# Shaping an antibody interface against RusA

## The starting interface

The starting design is an antibody Fv modelled against a group of strands and adjoining loops on RusA, a prophage-encoded Holliday junction resolvase. Every structure and every effect on binding described here comes from computation rather than experiment. Residues are numbered sequentially along each chain, not by an antibody scheme.

Target sequence: MCEACLQFFLPMHPPRTTHQQKEIRCLKNKPIVYEPAALKSARSKLMAHLAGHVPAEKWTGPIRLQVKWLFSGNGHYDGEWKITRPDTDNLQKLLKDCMTDLGFWEDDALVASEIVEKFWARQPGIFIRVERLELAERGLAL

Starting design: VH: QVQLVQSGAEVKKPGASVKVSCKAFGYTFTDYAMHWVRQAPGQGLEWVGWIVPRNGKTNYAQKFQGRVTMTRDTSISTAYMELSRLRSDDTAVYYCARIGQFPPNEDIWGQGTMVTVSS VL: DIQMTQSPSSVSASVGDRVTIACRASESKTFILNWYQQRPGKAPQLLIYAASMLQSGVPSRFSGSGSGTDFTLTINSLQPEDFATYYCQQQDDGLITFGGGTKLEIK

Structure prediction before any mutation:
């Protein structure tokens, strides 16, 4: 039995702006990393949808995170693999940053297992499953 | 507007085969998988499998492997399910259904086809 | 194939009652869990998707909850039109498994 699983759906359009779109600007000959307004908006929207799913206490053990990203778009088959940008690693970085900031867990380093898929779908959204793994005495039982 | 219309009831003897048709109206047939689900009288729903109309790829529930064949004809927006080596416990209503890969796509179910297997 | 176990198999209740139906998956891999309502002689209709999300047009007296392997459907203030059979349904990577169903009879 999964004693510590959260599973939910965010009924929203997934962000198409990710951390890879951060800008570098020079101010008085120093490079600075600057977050575009579109990335700020994407982060804020994602935070708003996630807020209602935050567990009562931060999870502290090893975590398995499973995510299905569902993008809408004309001309695509329902359930078709999305093989265009944004990249899965960039989506996951944005998502895990938001979940960390909201208090799902202490640090995203606790995510020891991660399964990520991108699809085209008629209804956009994000399926998320968070599972607390057991600390095995020897770490892994295959 | 959007609907699935199935072929009529069938009566078969044990050992025979049956082929049920399902014609799609009002949507792009090749954009969605087509599922088949059966229900024996007074019993629960049982998933049989799916077909992807665009390329004809299929996936069958383990129970039906080797006895079921799903095909389609994209020129007439029609899916087919053939079940062979029929036995009395195959007596059921067989539904075709457009079930979205990720709900909440609206499910569209056919009216069902009664298949009766009796000796 | 993942097995979905529903309980109870049937229940009799009165209009206005609260009814809870349980569904358990054989593995903790159930990612998309749906609930269907099937009225006698009709095809099933999607009621709740992704464990807790109401399908458009479904009355708010219906609710779903759960995660991992244990899920519930709750009907608050039962109405005469709720006489039906309810199925949980797991959907993962295109594969579908239904629970055995729970027949709700209104007294």
């Amino acid at each position: 039995m999964c004693e510590a699983c959260l599973q939910f759906f965010l009924p929203m359009h997934p962000p198409r702006t990710t951390h890879q779109q951060k800008e570098i600007r020079c101010l008085k000959n120093k490079p600075i990393v600057y977050e575009p307004a579109a990335l700020k908006s994407a982060r804020s929207k994602l935070m708003a949808h996630l807020a209602g799913h935050v567990p009562a206490e931060k999870w502290t053990g090893p975590i398995r995170l499973q995510v299905k990203w569902l993008f809408s778009g004309n001309g695509h088959y329902d359930g078709e693999w999305k093989i265009t940008r944004p990249d899965t690693d960039n989506l996951q970085k944005l998502l895990k940053d938001c979940m960390t900031d909201l208090g799902f867990w202490e640090d995203d380093a606790l995510v020891a297992s991660e399964i990520v898929e991108k699809f085209w779908a008629r209804q956009p959204g994000i399926f998320i499953r968070v599972e607390r793994l057991e600390l095995a005495e020897r770490g892994l039982a295959l | 507007q959007v609907q699935l219309v199935q072929s009529g009831a069938e009566v078969k003897k044990p050992g025979a085969s049956v082929k049920v048709s399902c014609k799609a109206f009002g949507y792009t047939f090749t954009d969605y998988a087509m599922h088949w689900v059966r229900q024996a009288p007074g019993q629960g729903l049982e998933w049989v499998g799916w077909i992807v109309p665009r390329n004809g790829k299929t996936n069958y529930a383990q129970k039906f492997q080797g006895r079921v064949t799903m095909t389609r004809d994209t020129s007439i927006s029609t899916a087919y399910m053939e079940l062979s080596r029929l036995r009395s416990d195959d007596t059921a209503v067989y539904y075709c259904a457009r079930i979205g890969q990720f709900p909440p796509n609206e499910d569209i179910w056919g009216q069902g086809t009664m298949v009766t297997v009796s000796s | 194939d993942i097995q979905m176990t529903q309980s109870p198999s049937s229940v009799s209740a009165s209009v206005g009652d609260r009814v809870t139906i349980a569904c358990r998956a054989s593995e903790s891999k159930t990612f998309i869990l749906n609930w269907y309502q099937q009225r006698p002689g009709k095809a099933p209709q999607l009621l709740i998707y992704a464990a807790s999300m109401l399908q458009s047009g479904v009355p708010s007296r219906f609710s779903g909850s759960g995660s991992g392997t244990d899920f519930t459907l709750t009907i608050n203030s039962l109405q005469p039109e709720d006489f039906a059979t309810y199925y949980c349904q797991q959907q993962d990577d295109g594969l579908i498994t239904f629970g055995g169903g729970t027949k709700l009879e209104i007294k």

The heavy chain grips the target loops around Y77, D78 and R122, while its CDR-H3 residue F102 lies against target L70, G79 and F119. The light chain covers the strands bearing target Q7, F9, F127 and R129. Each candidate is compared with the parent sequence, the best design up to that point, and its mutations are carried forward only if it improves on that parent.

## The central patch and the D78 and R122 loops

Candidate 1 combines heavy-chain F102Y with light-chain T30S/A50K. In the parent, the phenylalanine covers the central patch around target L70, the threonine grazes target R129, and the alanine rests on target F9. Predicted affinity falls sharply, and no reliable pose emerges. A hydroxyl or a charge may be poorly accommodated on these nonpolar surfaces, but the effects cannot be separated.

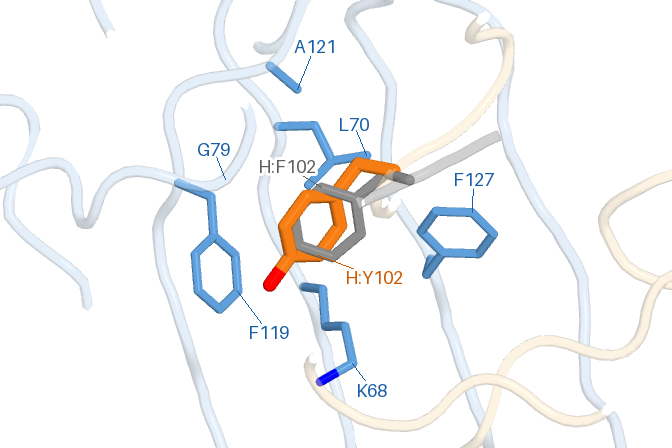
Heavy-chain F102Y is overlaid on the parent pose near target L70, G79 and F119, with the old side chain gray, the new one orange and target residues blue. Only one of the repeated predictions is pictured each time, with dashes for its possible hydrogen bonds; only those that persist from model to model count as bonds in the text.

In candidate 2, heavy-chain Y32G/N105R and light-chain S28F replace residues that hydrogen-bond to target R122, D78 and R129, respectively. This is a much poorer predicted binder, and it cannot be placed with confidence. Removing the tyrosine ring, which also lies against target D78 and R122, plausibly contributes.

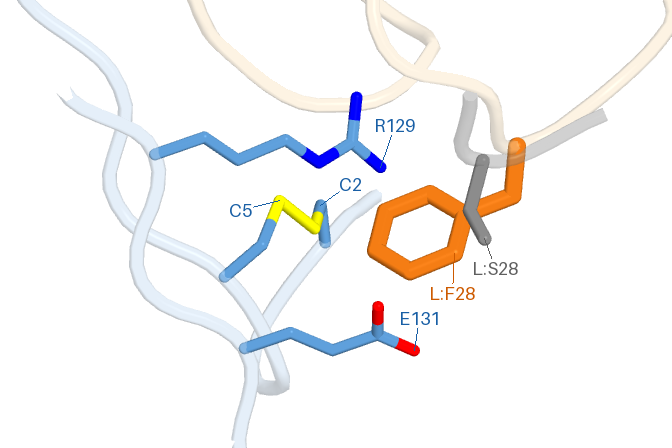
Light-chain S28F is shown with target C2, C5, R129 and E131.

Candidate 3 carries light-chain I32T/D92Y, changing an isoleucine that contacts target F127 and an aspartate at the edge of target K68. Predicted affinity is about the same, so the parent stays. Neither new residue holds a steady contact, which suggests that the two original interactions are dispensable in this setting.

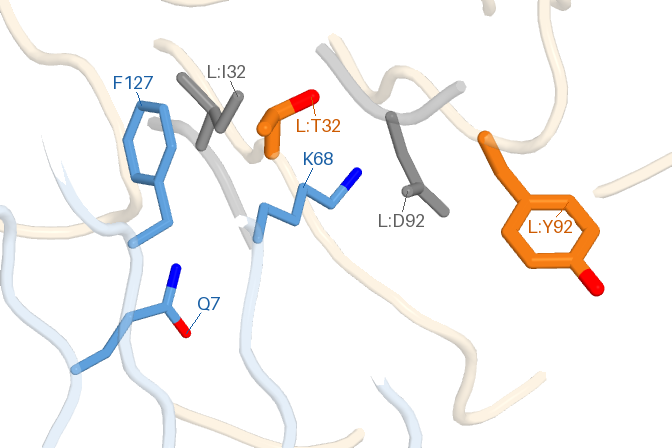
Light-chain I32T/D92Y is shown with target Q7, K68 and F127.

Candidate 4 introduces heavy-chain D31H/G100Y. The aspartate forms a salt bridge with target R122 and a backbone-to-backbone hydrogen bond with target D78, which the glycine only brushes. The pair is expected to reduce affinity. With no dependable pose, the cause is uncertain, although a tyrosine may crowd the space that glycine leaves open.

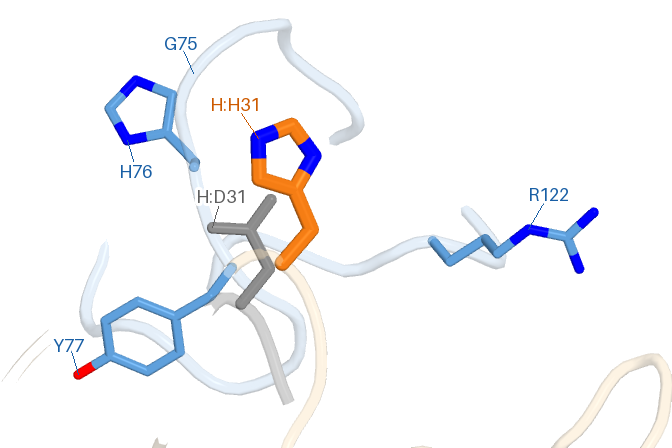
Heavy-chain D31H appears beside target H76, Y77 and R122.

Heavy-chain D31I/Y32K, in candidate 5, replaces both CDR-H1 residues that hold target D78 and R122. Predicted affinity drops steeply, and the binding geometry is unresolved. One reading is that trading an acid and an aromatic ring for an aliphatic group and a positive charge suits the target arginine poorly.

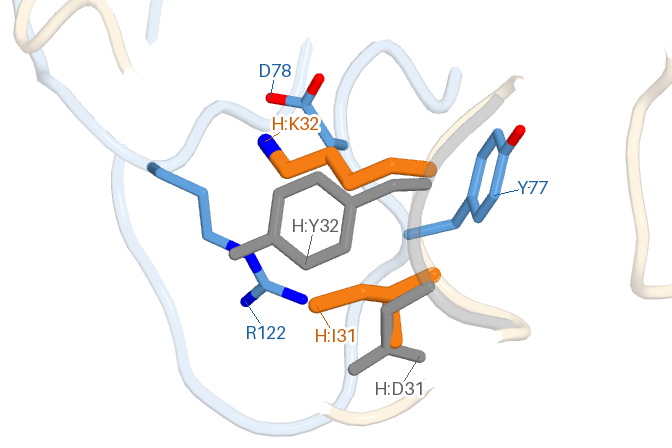
Heavy-chain D31I/Y32K is overlaid on the parent pose near target Y77, D78 and R122.

Candidate 6, heavy-chain D31Y/F102I/N105R, alters the salt bridge to target R122, the ring on the central patch and a hydrogen bond to target D78. Predicted affinity hardly moves, and the parent is retained. Heavy-chain Y31 keeps the backbone bond and still lies on target R122, heavy-chain I102 contacts target L70, and heavy-chain R105 just reaches target Q123. The salt bridge thus appears nonessential, although new light-chain packing on target K68 and I115 may offset some losses.

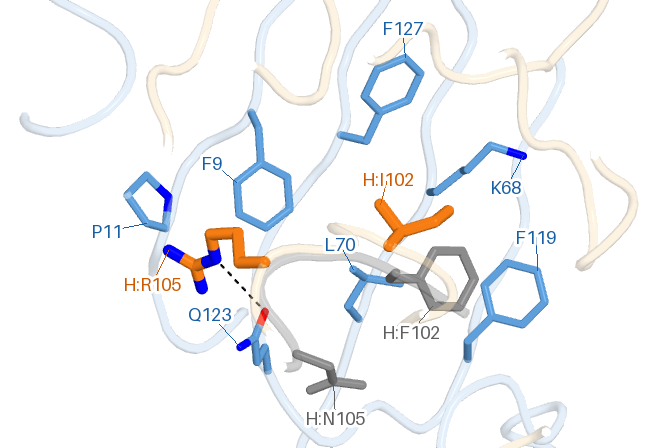
Heavy-chain F102I/N105R is shown with target L70, F119, Q123 and F127.

## CDR-H3 and the neighbouring strands

Candidate 7 joins heavy-chain V52I/G100S to light-chain F31W. The valine contacts target Y77, the glycine skims target D78, and the phenylalanine bonds through its backbone to target Q7. The result is a better predicted binder and becomes the parent sequence. The isoleucine stays on target Y77, the serine hydrogen-bonds to target D78, and the tryptophan keeps the backbone bond while reaching target Q66 and K68. Any of the three could account for the gain.

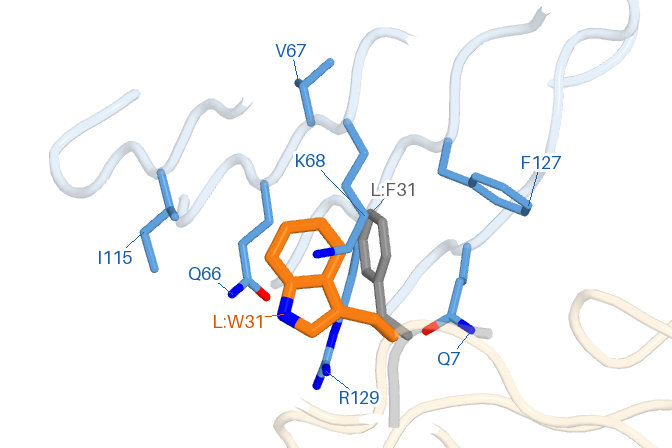
Light-chain F31W is shown among target Q7, Q66, K68 and F127.

Candidate 8 makes heavy-chain Y32F/F102G. In the new parent, the tyrosine lies against target D78 and R122, and the phenylalanine spans target K68, L70, G79, F119 and F127. A large loss of affinity is predicted. Heavy-chain F32 preserves its packing, whereas G102 scarcely reaches the target and S100 on the same chain loses its hydrogen bond. Emptying the central patch is the likeliest cause.

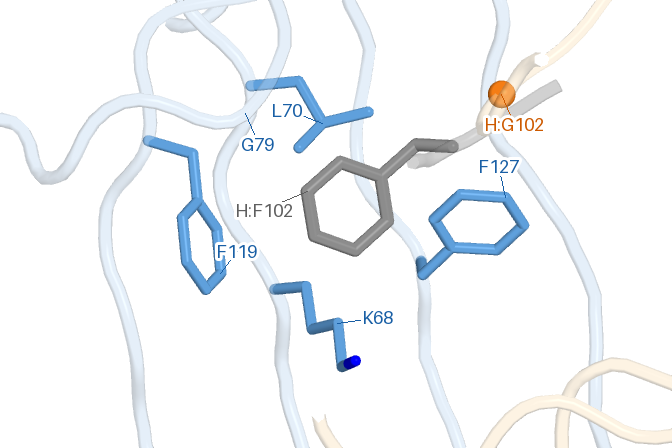
Heavy-chain F102G is shown with target K68, L70, G79, F119 and F127.

In candidate 9, heavy-chain S100G/P103V/N105S removes the serine bonded to target D78, a proline that grazes target F127, and an asparagine now only loosely touching target D78, R122 and Q123. Predicted affinity rises, and all three mutations are carried forward. Heavy-chain V103 settles against target F9, Q123 and F127, while the glycine and new serine make little contact. The valine's fit against two aromatic rings probably helps, as may added light-chain contacts with target Q7, F9 and P11.

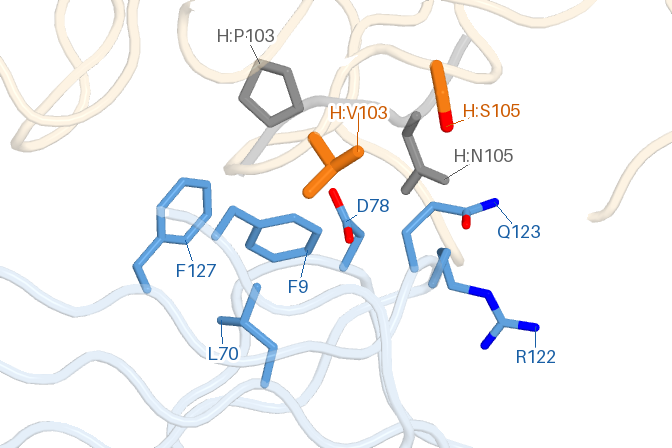
Heavy-chain P103V/N105S appears with target F9, R122, Q123 and F127.

Candidate 10 pairs heavy-chain S105R, at the fringe of target Q123, with light-chain A50M, where alanine contacts target F9 and F127. No appreciable change in affinity is expected, and neither mutation is kept. The arginine hydrogen-bonds to target Q123, and the methionine meets the same two rings as alanine. Contacts gained and lost elsewhere may roughly cancel.

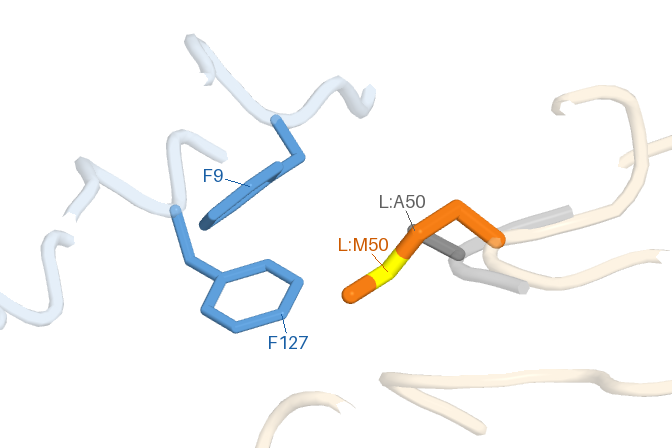
Light-chain A50M is shown against target F9 and F127.

Candidate 11 combines heavy-chain G100R/F102S with light-chain W31I. The glycine borders target D78, the phenylalanine fills the central patch, and the tryptophan touches target Q7, Q66, K68, F127 and R129. Predicted affinity falls. In a shifted pose, the arginine forms a salt bridge and the serine a hydrogen bond with target D78, while the isoleucine makes only glancing contact. The polar gains apparently fail to repay the lost packing.

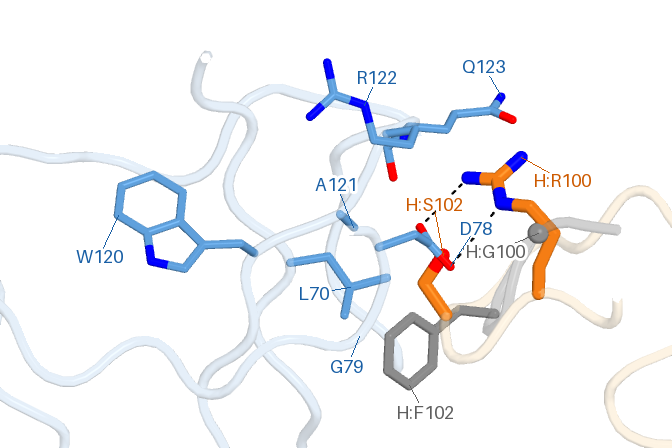
Heavy-chain G100R/F102S is shown with target L70, D78 and G79.

## The G79 loop and the flanks of the site

Candidate 12 carries heavy-chain N55M/Q101N and light-chain M53V. The asparagine brushes target Y77, the glutamine contacts target G79 and bonds through its backbone to target D78, and the methionine rests on target P11. It is a poorer predicted binder. Local contacts do not explain this, since each new residue keeps or extends them. Elsewhere, hydrogen bonds to target G75 and Q7 disappear, which may matter.

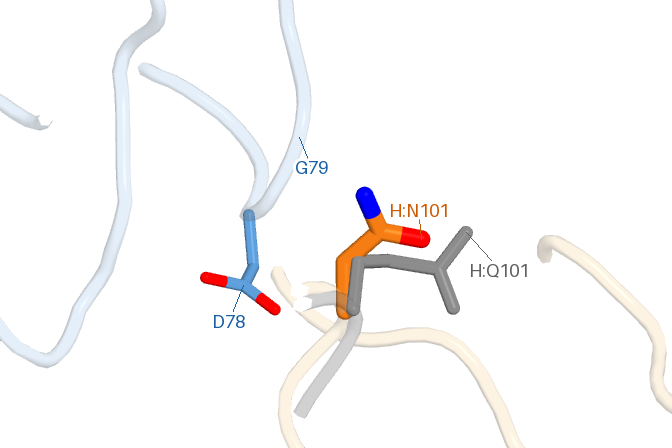
Heavy-chain Q101N is shown beside target D78 and G79.

In candidate 13, heavy-chain F102R replaces the ring on the central patch, and light-chain I32V shortens a side chain resting on target F127. Together they are expected to reduce affinity. The pose moves: the arginine engages target K68, G79, W81 and F119 but not L70, and the valine only grazes target K68. Heavy-chain Q101 also loses its backbone bond to target D78. A long, charged side chain may unsettle its neighbours at this largely nonpolar site.

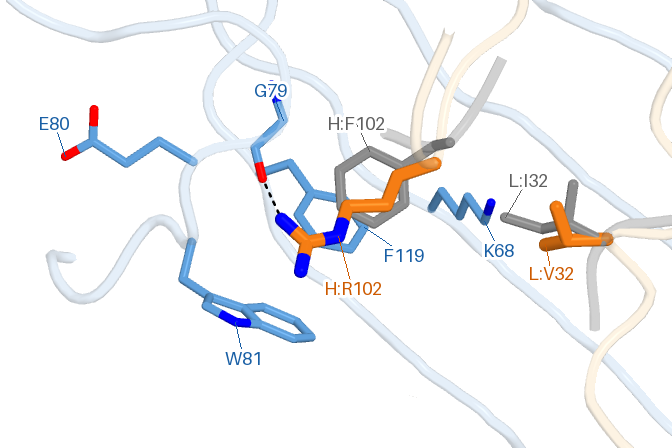
Heavy-chain F102R and light-chain I32V appear near target K68, G79, W81 and F119, with the parent overlaid on the candidate's pose.

Candidate 14 brings together heavy-chain E106K and light-chain S28G/Y49D. The glutamate lightly touches target Q123, the serine makes a backbone hydrogen bond to target R129, and the tyrosine lies on target F9. Predicted affinity declines. None of the replacements makes a firm contact, and light-chain A50 leaves target F9 and F127. Uncovering these rings may cost more than two new light-chain salt bridges to target K68 return.

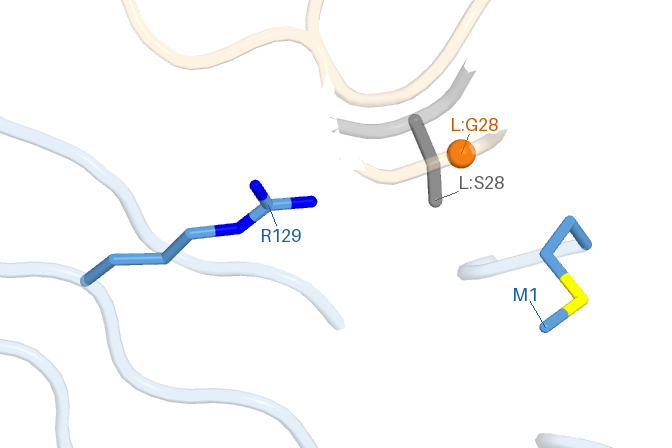
Light-chain S28G is shown with target M1 and R129.

Heavy-chain F102L/E106Y, in candidate 15, changes the central phenylalanine and the glutamate bordering target Q123. Predicted affinity falls greatly, leaving no trustworthy pose to interpret. Because isoleucine is tolerated at heavy-chain position 102 in candidate 6, loss of aromaticity alone is an incomplete explanation. Leucine's shape or the added tyrosine could be responsible.

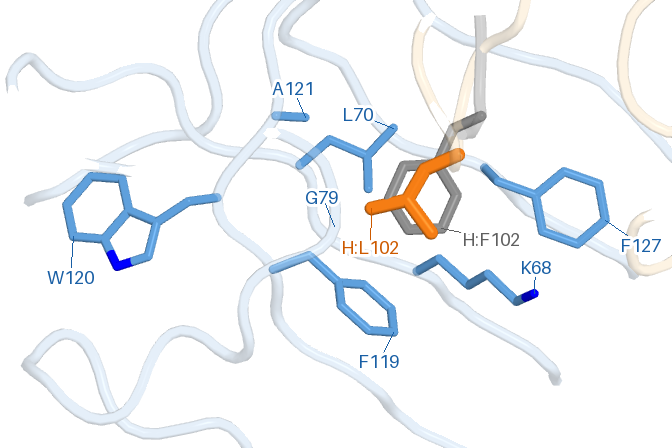
Heavy-chain F102L is shown among target L70, G79, F119 and A121.

## CDR-L1 and the Q123 edge

Candidate 16 combines heavy-chain S105H with light-chain W31F. The serine scarcely meets target Q123, whereas the tryptophan bonds through its backbone to target Q7 and spreads over target Q66, K68, F127 and R129. The pair is expected to enhance affinity and enters the parent sequence. The histidine hydrogen-bonds to target Q123, and the phenylalanine retains only the backbone bond. Histidine may fit this edge well, but its bond is unlikely to be the whole reason, since arginine makes one in candidate 10 without a net gain.

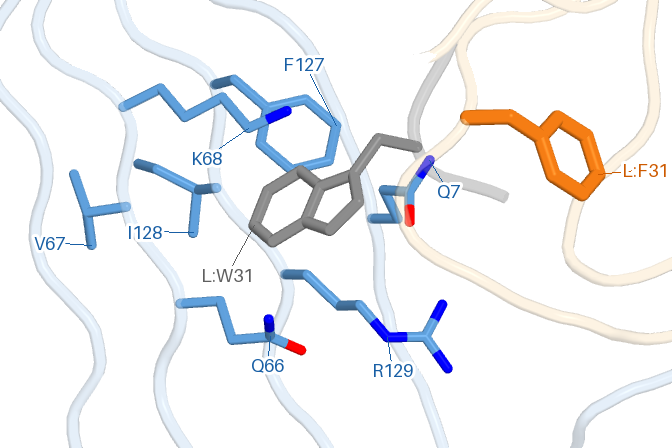
Light-chain W31F is shown with target Q7, Q66, K68, F127 and R129.

Candidate 17 introduces heavy-chain G100H and light-chain K29Q/I32W. The glycine skims target D78, the lysine's backbone bonds to target R129, and the isoleucine contacts target F127. This is a poorer predicted binder. The tryptophan reaches target K68 and F127, but the pose shifts and neither the histidine nor the glutamine holds a contact. Added bulk may displace the loops, as hydrogen bonds to target D78 and R129 are lost.

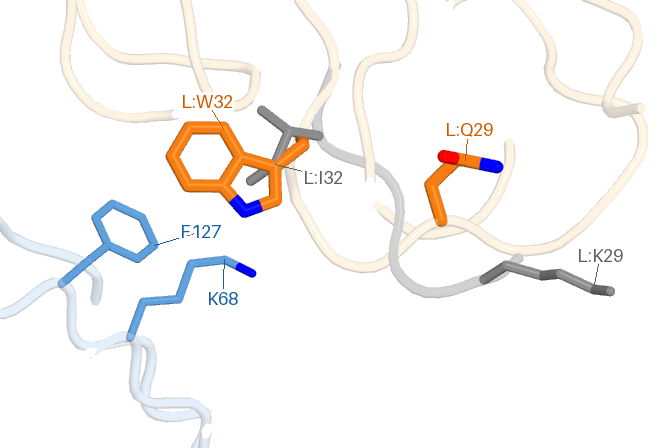
Light-chain K29Q/I32W appears near target K68 and F127, with the parent overlaid on the candidate's pose.

## The interface as a whole

Candidate 16 is the best design overall and a far better predicted binder than the start, although its interface is modelled with only moderate confidence. It differs from the start by heavy-chain V52I/P103V/N105H, because heavy-chain G100 and light-chain F31 both return to their original identities.

Final design: VH: QVQLVQSGAEVKKPGASVKVSCKAFGYTFTDYAMHWVRQAPGQGLEWVGWIIPRNGKTNYAQKFQGRVTMTRDTSISTAYMELSRLRSDDTAVYYCARIGQFVPHEDIWGQGTMVTVSS VL: DIQMTQSPSSVSASVGDRVTIACRASESKTFILNWYQQRPGKAPQLLIYAASMLQSGVPSRFSGSGSGTDFTLTINSLQPEDFATYYCQQQDDGLITFGGGTKLEIK

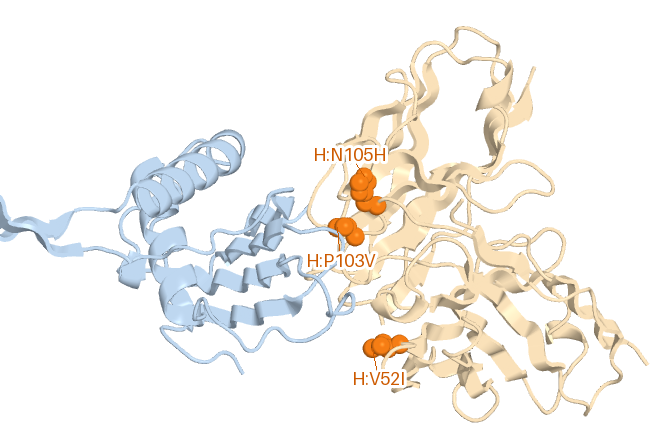
The final complex is shown with the target pale blue, the binder pale orange and the side chains of heavy-chain V52I/P103V/N105H as orange spheres.

Since every candidate carries several mutations, preferences at single positions remain inferences. The predictions favor a hydrophobic centre in heavy-chain CDR-H3, with F102 on target L70 and F119, and V103 on target F9 and Q123. Around it, they favor heavy-chain H105 as a hydrogen-bond partner for target Q123, an aromatic residue at heavy-chain position 32 against target R122, and a branched aliphatic one at heavy-chain position 52 against target Y77. Backbone bonds from heavy-chain D31 and Q101 hold target D78, beside a small residue at heavy-chain position 100.

On the light chain, the favored arrangement keeps nonpolar A50 and M53 over target F9 and P11, while CDR-L1 hydrogen-bonds to target Q7 and R129 and two CDR-L3 aspartates pair with target K68. The predictions argue against tiny, polar or charged residues at heavy-chain position 102, bulky ones at heavy-chain position 100, and charges facing target F9. Extra salt bridges appear to be a poor trade when nonpolar packing is lost along with them.